Scientist: How does a small protein grip a site where oily side chains sit among charged ones, with helices flanking a strand that has backbone hydrogen bonds to offer? That is the problem posed by C-type lectin domain family 17, member A-like, from the scallop Pecten maximus.

The target sequence, possibly one domain of the protein, is: MTADEGLVFCDSINATLVRIDNTQENTFLASEMTKKDIQYIWLAANDRAVEGEWVWGPGDEVLNGLWQSGEPNDDYGEDCGVLKRTRQEWNDLNCLDQRPYAVCEARF

The starting minibinder, 74 residues long, is: QKELEVTIEEEGNIITIRIYKGKKLKMKIRLRKVKPNKNKPKPIRRGKRKVVILFDFDEEEADELEVIEVIVIQ

This is the structural model for those sequences.
Amino acid sequence: MTADEGLVFCDSINATLVRIDNTQENTFLASEMTKKDIQYIWLAANDRAVEGEWVWGPGDEVLNGLWQSGEPNDDYGEDCGVLKRTRQEWNDLNCLDQRPYAVCEARF
Amino acid sequence: QKELEVTIEEEGNIITIRIYKGKKLKMKIRLRKVKPNKNKPKPIRRGKRKVVILFDFDEEEADELEVIEVIVIQ
């Protein structure tokens, strides 16, 4: 599903796309992806409001992510963050990419 | 102070997710599976203030699950 489809779905259940606050959480999510043979999951990370400024959406909290080497790159239209199963690193993808899965986070 | 707990029940095509803080229900989510599949949401409990749920949609289709009901309890 696209990043917007994932965002809309998570919002429909009173949640957001997942954010990753530390390496332990990153490792845990990557292990779950491996169990289910999932290559990518959407993160709440994006630079859609200000190109090059990565934030945790839907807000504007600036982030310093666990990026794959050379990422994020400012390739045309790659404004949405994913966790990549391989090496458990972050990548930026076009927000219209349909390969990633939705992971929702609800806060209480 | 208690960690959040998540239960997921499936009856036929209906999936019910309940999220508790202690013994108090905080959220109930009801979903309908639009097509038969073996994959179901996986509860990934993350601590005292948030829960994470993985939705394993077949063929990455956003419309596999229809939201029937969401109840948020303050």

Colleague: Every structure and binding effect here is a computer prediction, with nothing measured. The binder's fifth strand pairs with the target's backbone from A102 to A106. Mutations are always in the binder, and each design is compared with the template, the best design so far.

Scientist: What does I19T/R49Y/V67T do? I19 rests on target F108, R49 makes a backbone hydrogen bond with it, and V67 touches target I13.

Colleague: It gives a large predicted loss, with no reliable binding pose. Threonine may be too polar for those hydrophobic contacts, but the tyrosine could also be responsible.

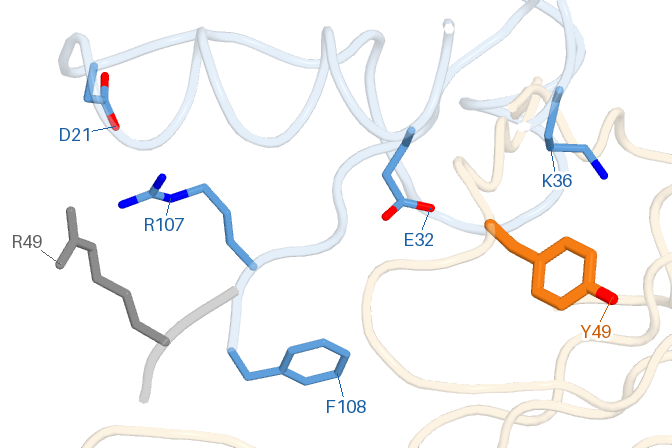
R49Y overlaid on the template's pose near target R107 and F108, with the old side chain gray, the new one orange and target residues blue. Throughout, dashed lines are the polar contacts of just the one model drawn; only those that persist from model to model count as bonds in the text.

Scientist: And K50L? That fifth-strand lysine forms salt bridges with target D21, E25 and E105, though it also lies near the positive R107.

Colleague: It is predicted to impair binding severely, and no convincing complex forms. Leucine cannot pair with the acidic cluster, which probably matters more than relieving repulsion from R107.

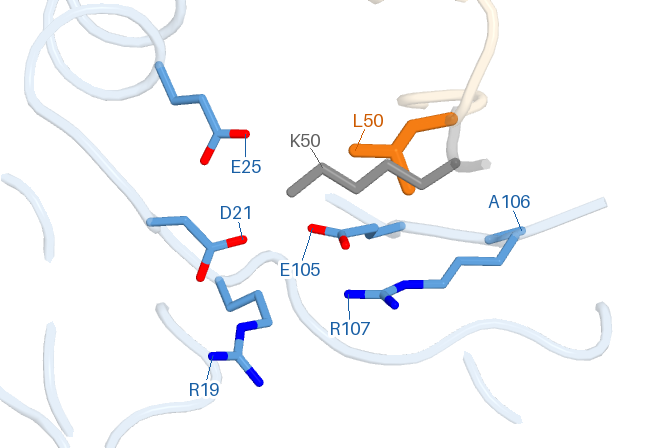
K50L beside target D21, E25, E105 and R107.

Scientist: What about A62Y/L65M/V70R? A62, in the binder's helix, touches target M1 and E5, while L65 and V70, in the sixth strand, meet target F9 and I13 respectively.

Colleague: That comes out far behind in the prediction. Y62 adds contact with F9 and a hydrogen bond to E5's backbone, and R70 bonds to the backbone of target D11 and S12. However, M65 has no steady partner and binder V67 loses I13. The new polar contacts may not repay the lost hydrophobic packing.

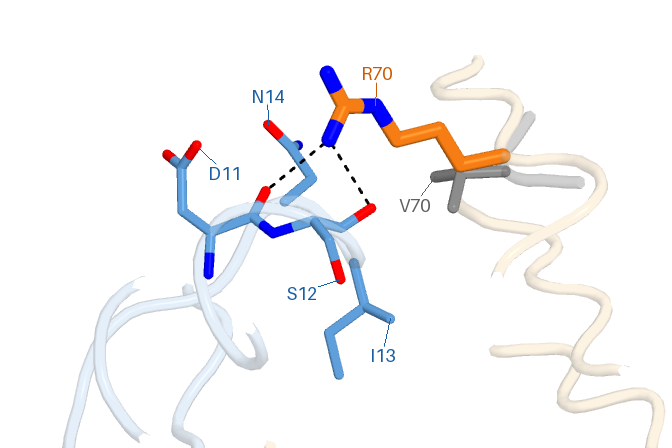
V70R beside target D11, S12, I13 and N14.

Scientist: How does F57R fare? The ring sits in a loop, against target M1 and F9.

Colleague: A large predicted loss follows, without a dependable pose. A charged group is probably a poor match for those nonpolar neighbours.

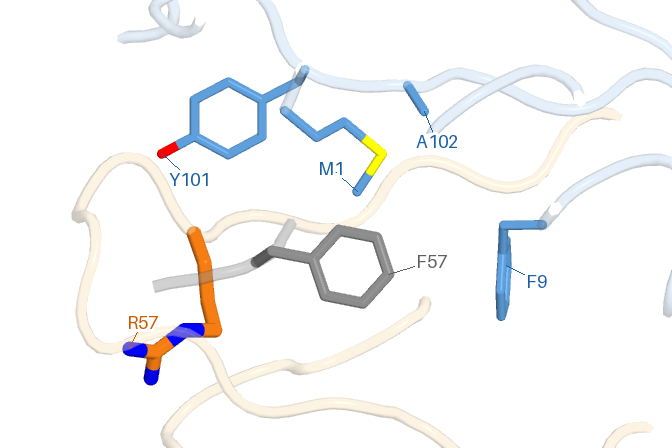
F57R near target M1, F9 and Y101.

Scientist: Then I29E, where the third strand leans on target I13?

Colleague: It falls far behind in the prediction, with no clear placement. Burying a carboxylate against isoleucine would mean shedding water without gaining a partner.

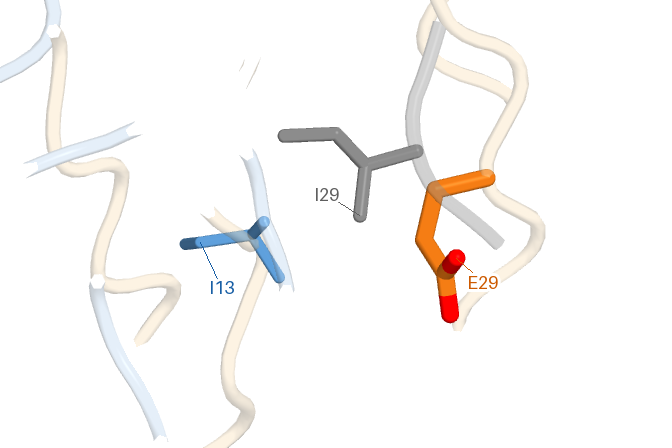
I29E overlaid on the template's pose beside target I13.

Scientist: What of I19V/R49V/E60I? I19 and R49 both meet target F108, and E60, in the helix, only grazes target Q98.

Colleague: Binding is predicted to suffer badly, and the pose is uncertain. Both designs altering positions 19 and 49 have now lost ground, so I suspect the fit around F108, without knowing which mutation disturbs it.

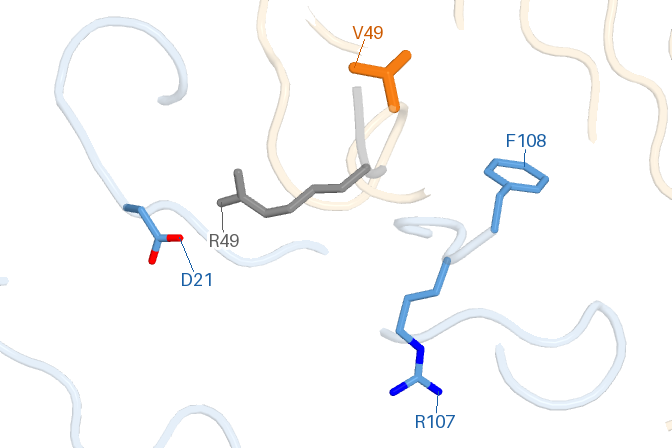
R49V near target D21, R107 and F108.

Scientist: Consider L4F/M27V/F55W. L4 and M27 lie against target F108, and M27 also reaches N14. F55 nestles among target F9, I13 and C104, its backbone bonded to A102.

Colleague: The predicted loss is large, with no trustworthy pose. All the replacements are hydrophobic, so shape is the likely problem: larger rings may crowd the site, or valine may leave a gap.

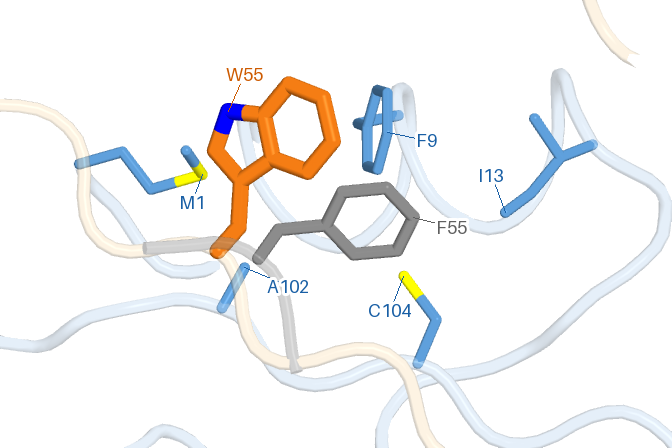
F55W among target F9, I13, A102 and C104.

Scientist: And K50S/I53V/F55Y? These change the lysine at the acidic cluster, the isoleucine whose backbone pairs with target C104, and the ring beside target F9.

Colleague: They are predicted to impair binding greatly, leaving the complex unresolved. Losing the lysine could suffice, as K50L suggests, though tyrosine's hydroxyl may also sit poorly among nonpolar groups.

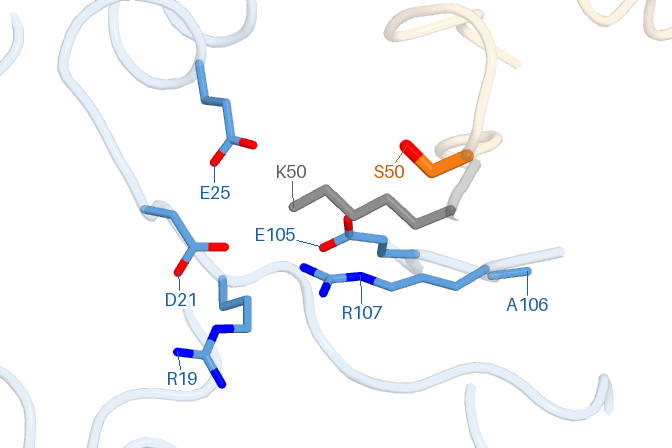
K50S beside target D21, E25 and E105.

Scientist: What happens with I29W/V52I/E60D? I29 touches target I13, V52 touches target V18, and E60 is peripheral.

Colleague: The design comes out well behind in the prediction and finds no reliable pose. Tryptophan is the biggest change and may not fit, but nothing isolates it.

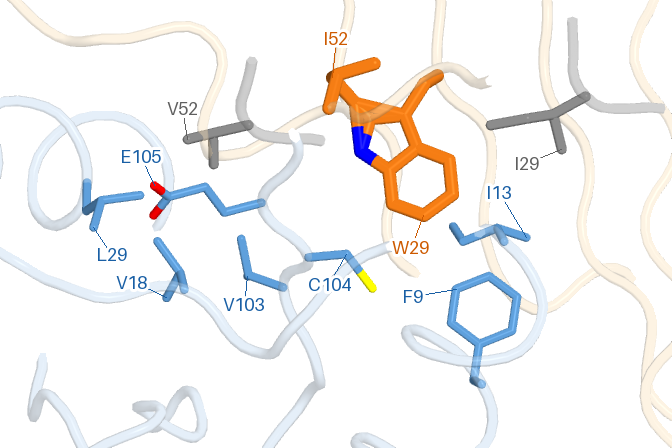
V52I and I29W near target I13, V18 and V103.

Scientist: How about L31F/R46L/L54I? L31 just brushes target I13, R46 lies on target E25 and F28, and L54 on target K36 and I38.

Colleague: That is a predicted gain, and it becomes the template. F31 settles onto I13, L46 keeps the arginine's partners, and I54 touches E32, K36 and V103. Binder K50 adds a hydrogen bond to target R19's backbone, while V52, A62 and L65 each shed some packing. Better hydrophobic fit is plausible, but the credit belongs to the set.

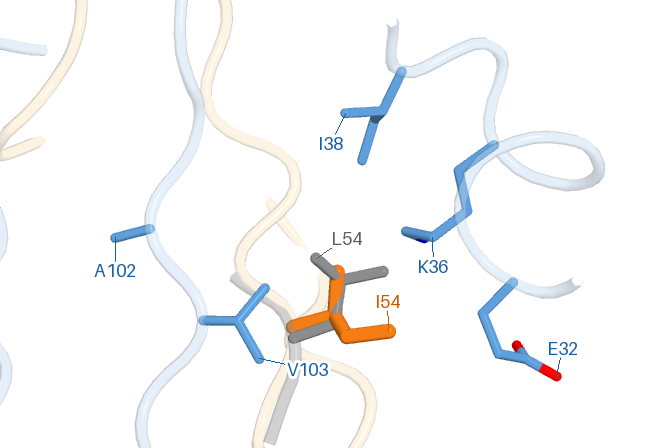
L54I among target E32, K36, I38 and V103.

Scientist: What does I44D do to it? This fourth-strand residue lies against target F28 and E32.

Colleague: It brings a large predicted loss and no credible pose. Aspartate would offer the ring little nonpolar surface and would probably repel E32.

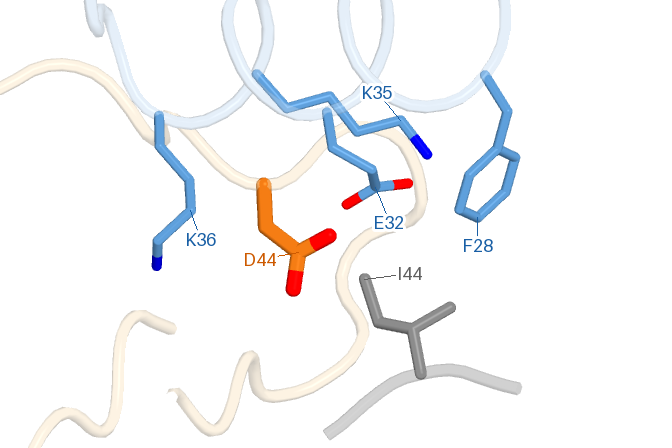
I44D overlaid on the template's pose near target F28 and E32.

Scientist: And N13G/K21R/I44L? Binder N13 is in a loop with no lasting target contact, K21 hydrogen-bonds to target F108's backbone, and I44 covers F28 and E32.

Colleague: This comes out ahead in the prediction and is carried forward. L44 keeps the same partners, G13 still has none, and R21 only skims F108. Binder F31 now reaches target F9 too. Leucine may fit more comfortably, or glycine may ease the loop, but the contacts do not clearly explain the gain.

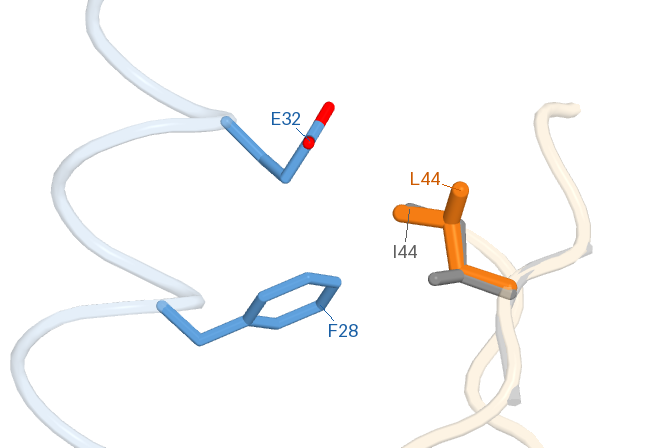
I44L against target F28 and E32.

Scientist: What about R49G/I54M/D56L? R49 has its backbone bond to target F108, I54 touches target E32, K36 and V103, and D56, in a loop, touches K36.

Colleague: They are predicted to impair binding, so the template stays. G49 preserves the backbone bond, M54 loses K36, and L56 touches both K36 and target I38. A more flexible loop or the missing negative charge near K36 could contribute.

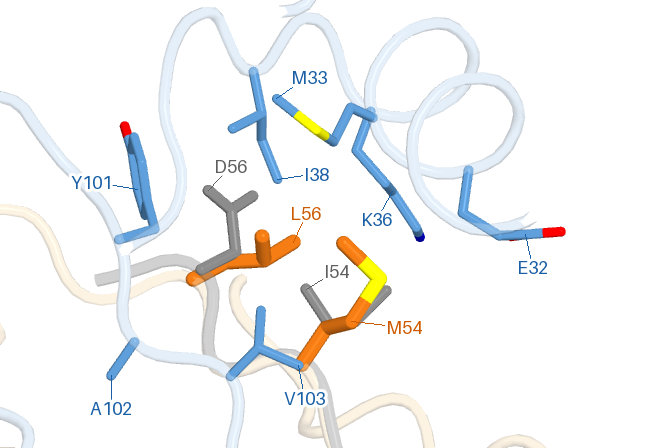
I54M and D56L near target E32, K36, I38 and V103.

Scientist: Take R21P/L44M/K50E. R21 is marginal at target F108, L44 lies on target F28 and E32, and K50 sits in the acidic cluster.

Colleague: The prediction shows a large loss, with no settled pose. Glutamate would face like charges at D21, E25 and E105, and proline may disrupt the binder's second strand. Either could be enough.

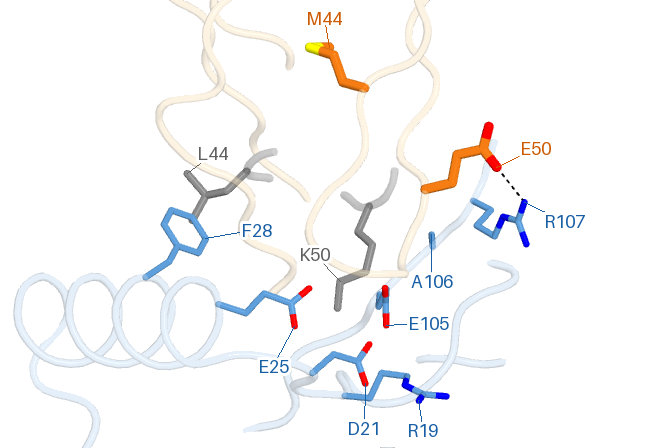
K50E and L44M near target D21, E25, F28 and E105.

Scientist: And F31L/L44I/I54P? F31 meets target F9 and I13, L44 meets F28 and E32, and I54 meets E32, K36 and V103.

Colleague: That lands far behind in the prediction, without a believable complex. L31 and I44 merely restore starting residues, so proline is the main suspect. It lacks a backbone NH and could distort the strand that pairs with the target.

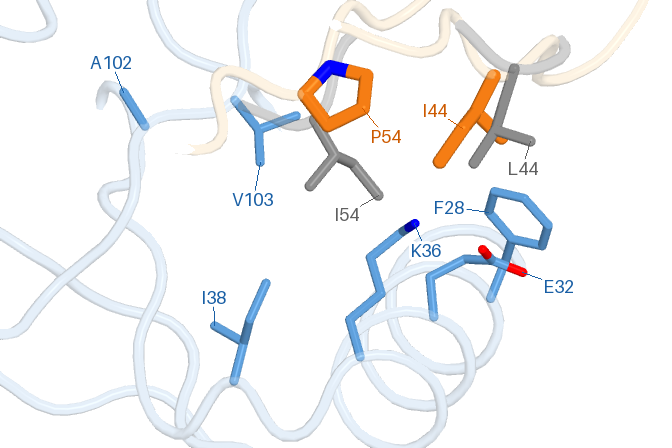
I54P and L44I near target F28, E32, K36 and V103.

Scientist: What does K42T do? This fourth-strand lysine has a salt bridge with target E32.

Colleague: It is predicted to improve binding and becomes the template. T42 touches target K36 and hydrogen-bonds to it. Elsewhere, binder V52 gains target V103 and D56 gains I38, while F31 and F57 lose F9 and F57 loosens from M1. Binder E59 also nears the like-charged target E5. A short, neutral side chain may suit a spot where target K35 and K36 offset E32's attraction.

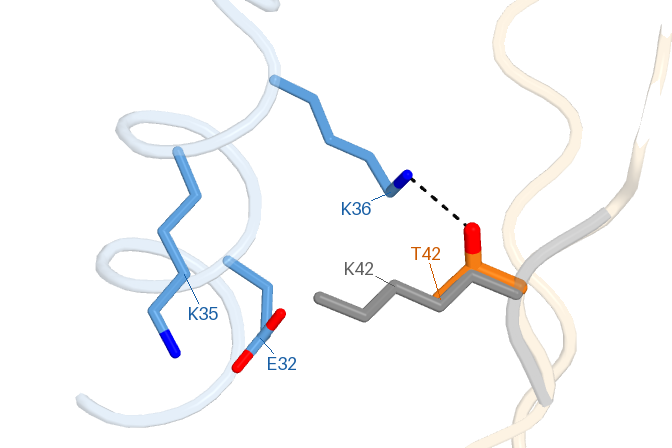
K42T beside target E32, K35 and K36.

Scientist: How does I29V/D56E/F57L compare? I29 touches target I13, D56 touches K36 and I38, and F57 now hardly reaches M1 and Y101.

Colleague: There is essentially no predicted change, and the template is kept. V29 retains I13, E56 adds a salt bridge with K36, and L57 rests on M1. These mild changes may each be tolerated, or their effects may cancel.

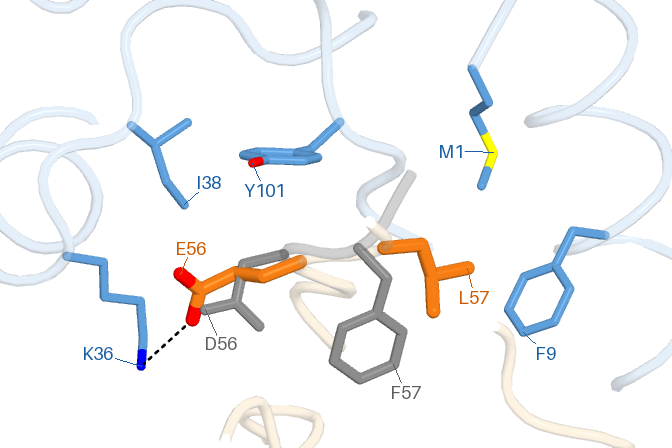
D56E and F57L near target M1, K36 and I38.

Scientist: What about R49V alone? In this template, the arginine bonds to target F108's backbone through both its own backbone and its side chain.

Colleague: The predicted loss is large, and no firm pose emerges. Valine cannot make the side-chain bond, and its branching may strain the loop. The glycine-containing design kept its pose, so shape probably matters too. This mutation might also account for the loss with I19V/R49V/E60I.

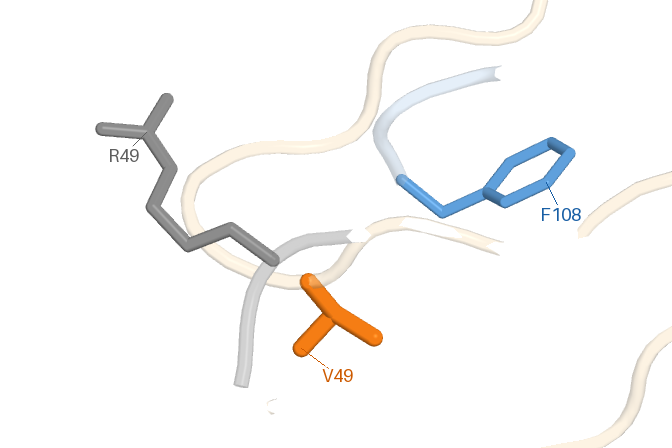
R49V beside target F108.

Scientist: And I19P, where the second strand supports target F108?

Colleague: It is predicted to impair binding sharply, with no secure placement. Proline probably disturbs the binder's sheet as well as removing isoleucine's contact.

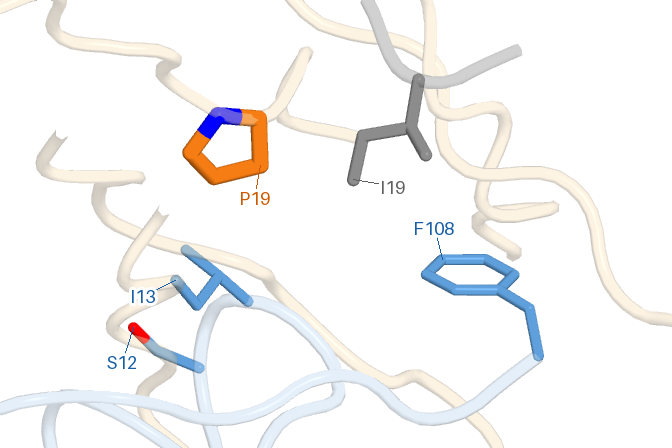
I19P overlaid on the template's pose near target S12, I13 and F108.

Scientist: Which design is best overall?

Colleague: The one carrying N13G/K21R/L31F/K42T/I44L/R46L/L54I. It comes out far ahead of the start in the prediction, with a confidently modelled interface.

Its sequence is: QKELEVTIEEEGGIITIRIYRGKKLKMKIRFRKVKPNKNKPTPLRLGKRKVVIIFDFDEEEADELEVIEVIVIQ

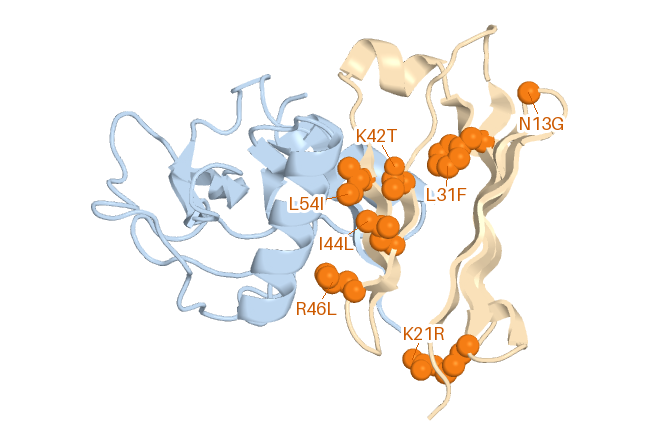
The final complex, with the target pale blue, the binder pale orange and side chains that differ from the start as orange spheres.

Scientist: So what does this target want from a binder?

Colleague: The predictions favor an intact strand whose V51, I53 and F55 pair with the backbone of target A106, C104 and A102. They favor lysine at binder position 50 for the acidic cluster, and arginine at 49 for target F108's backbone.

Around that strand, they favor well-fitted hydrophobic side chains: binder L4, I19 and M27 around target F108, I29, F31 and F55 against target I13, and L44 and L46 over target F28. At position 42, neutral threonine beside target K36 does better than lysine.

They argue against charge on the nonpolar patches, removing the charge at 50, valine at 49 and proline in the strands. Tryptophan at 29 or 55 also looks risky, though it appears only alongside other mutations.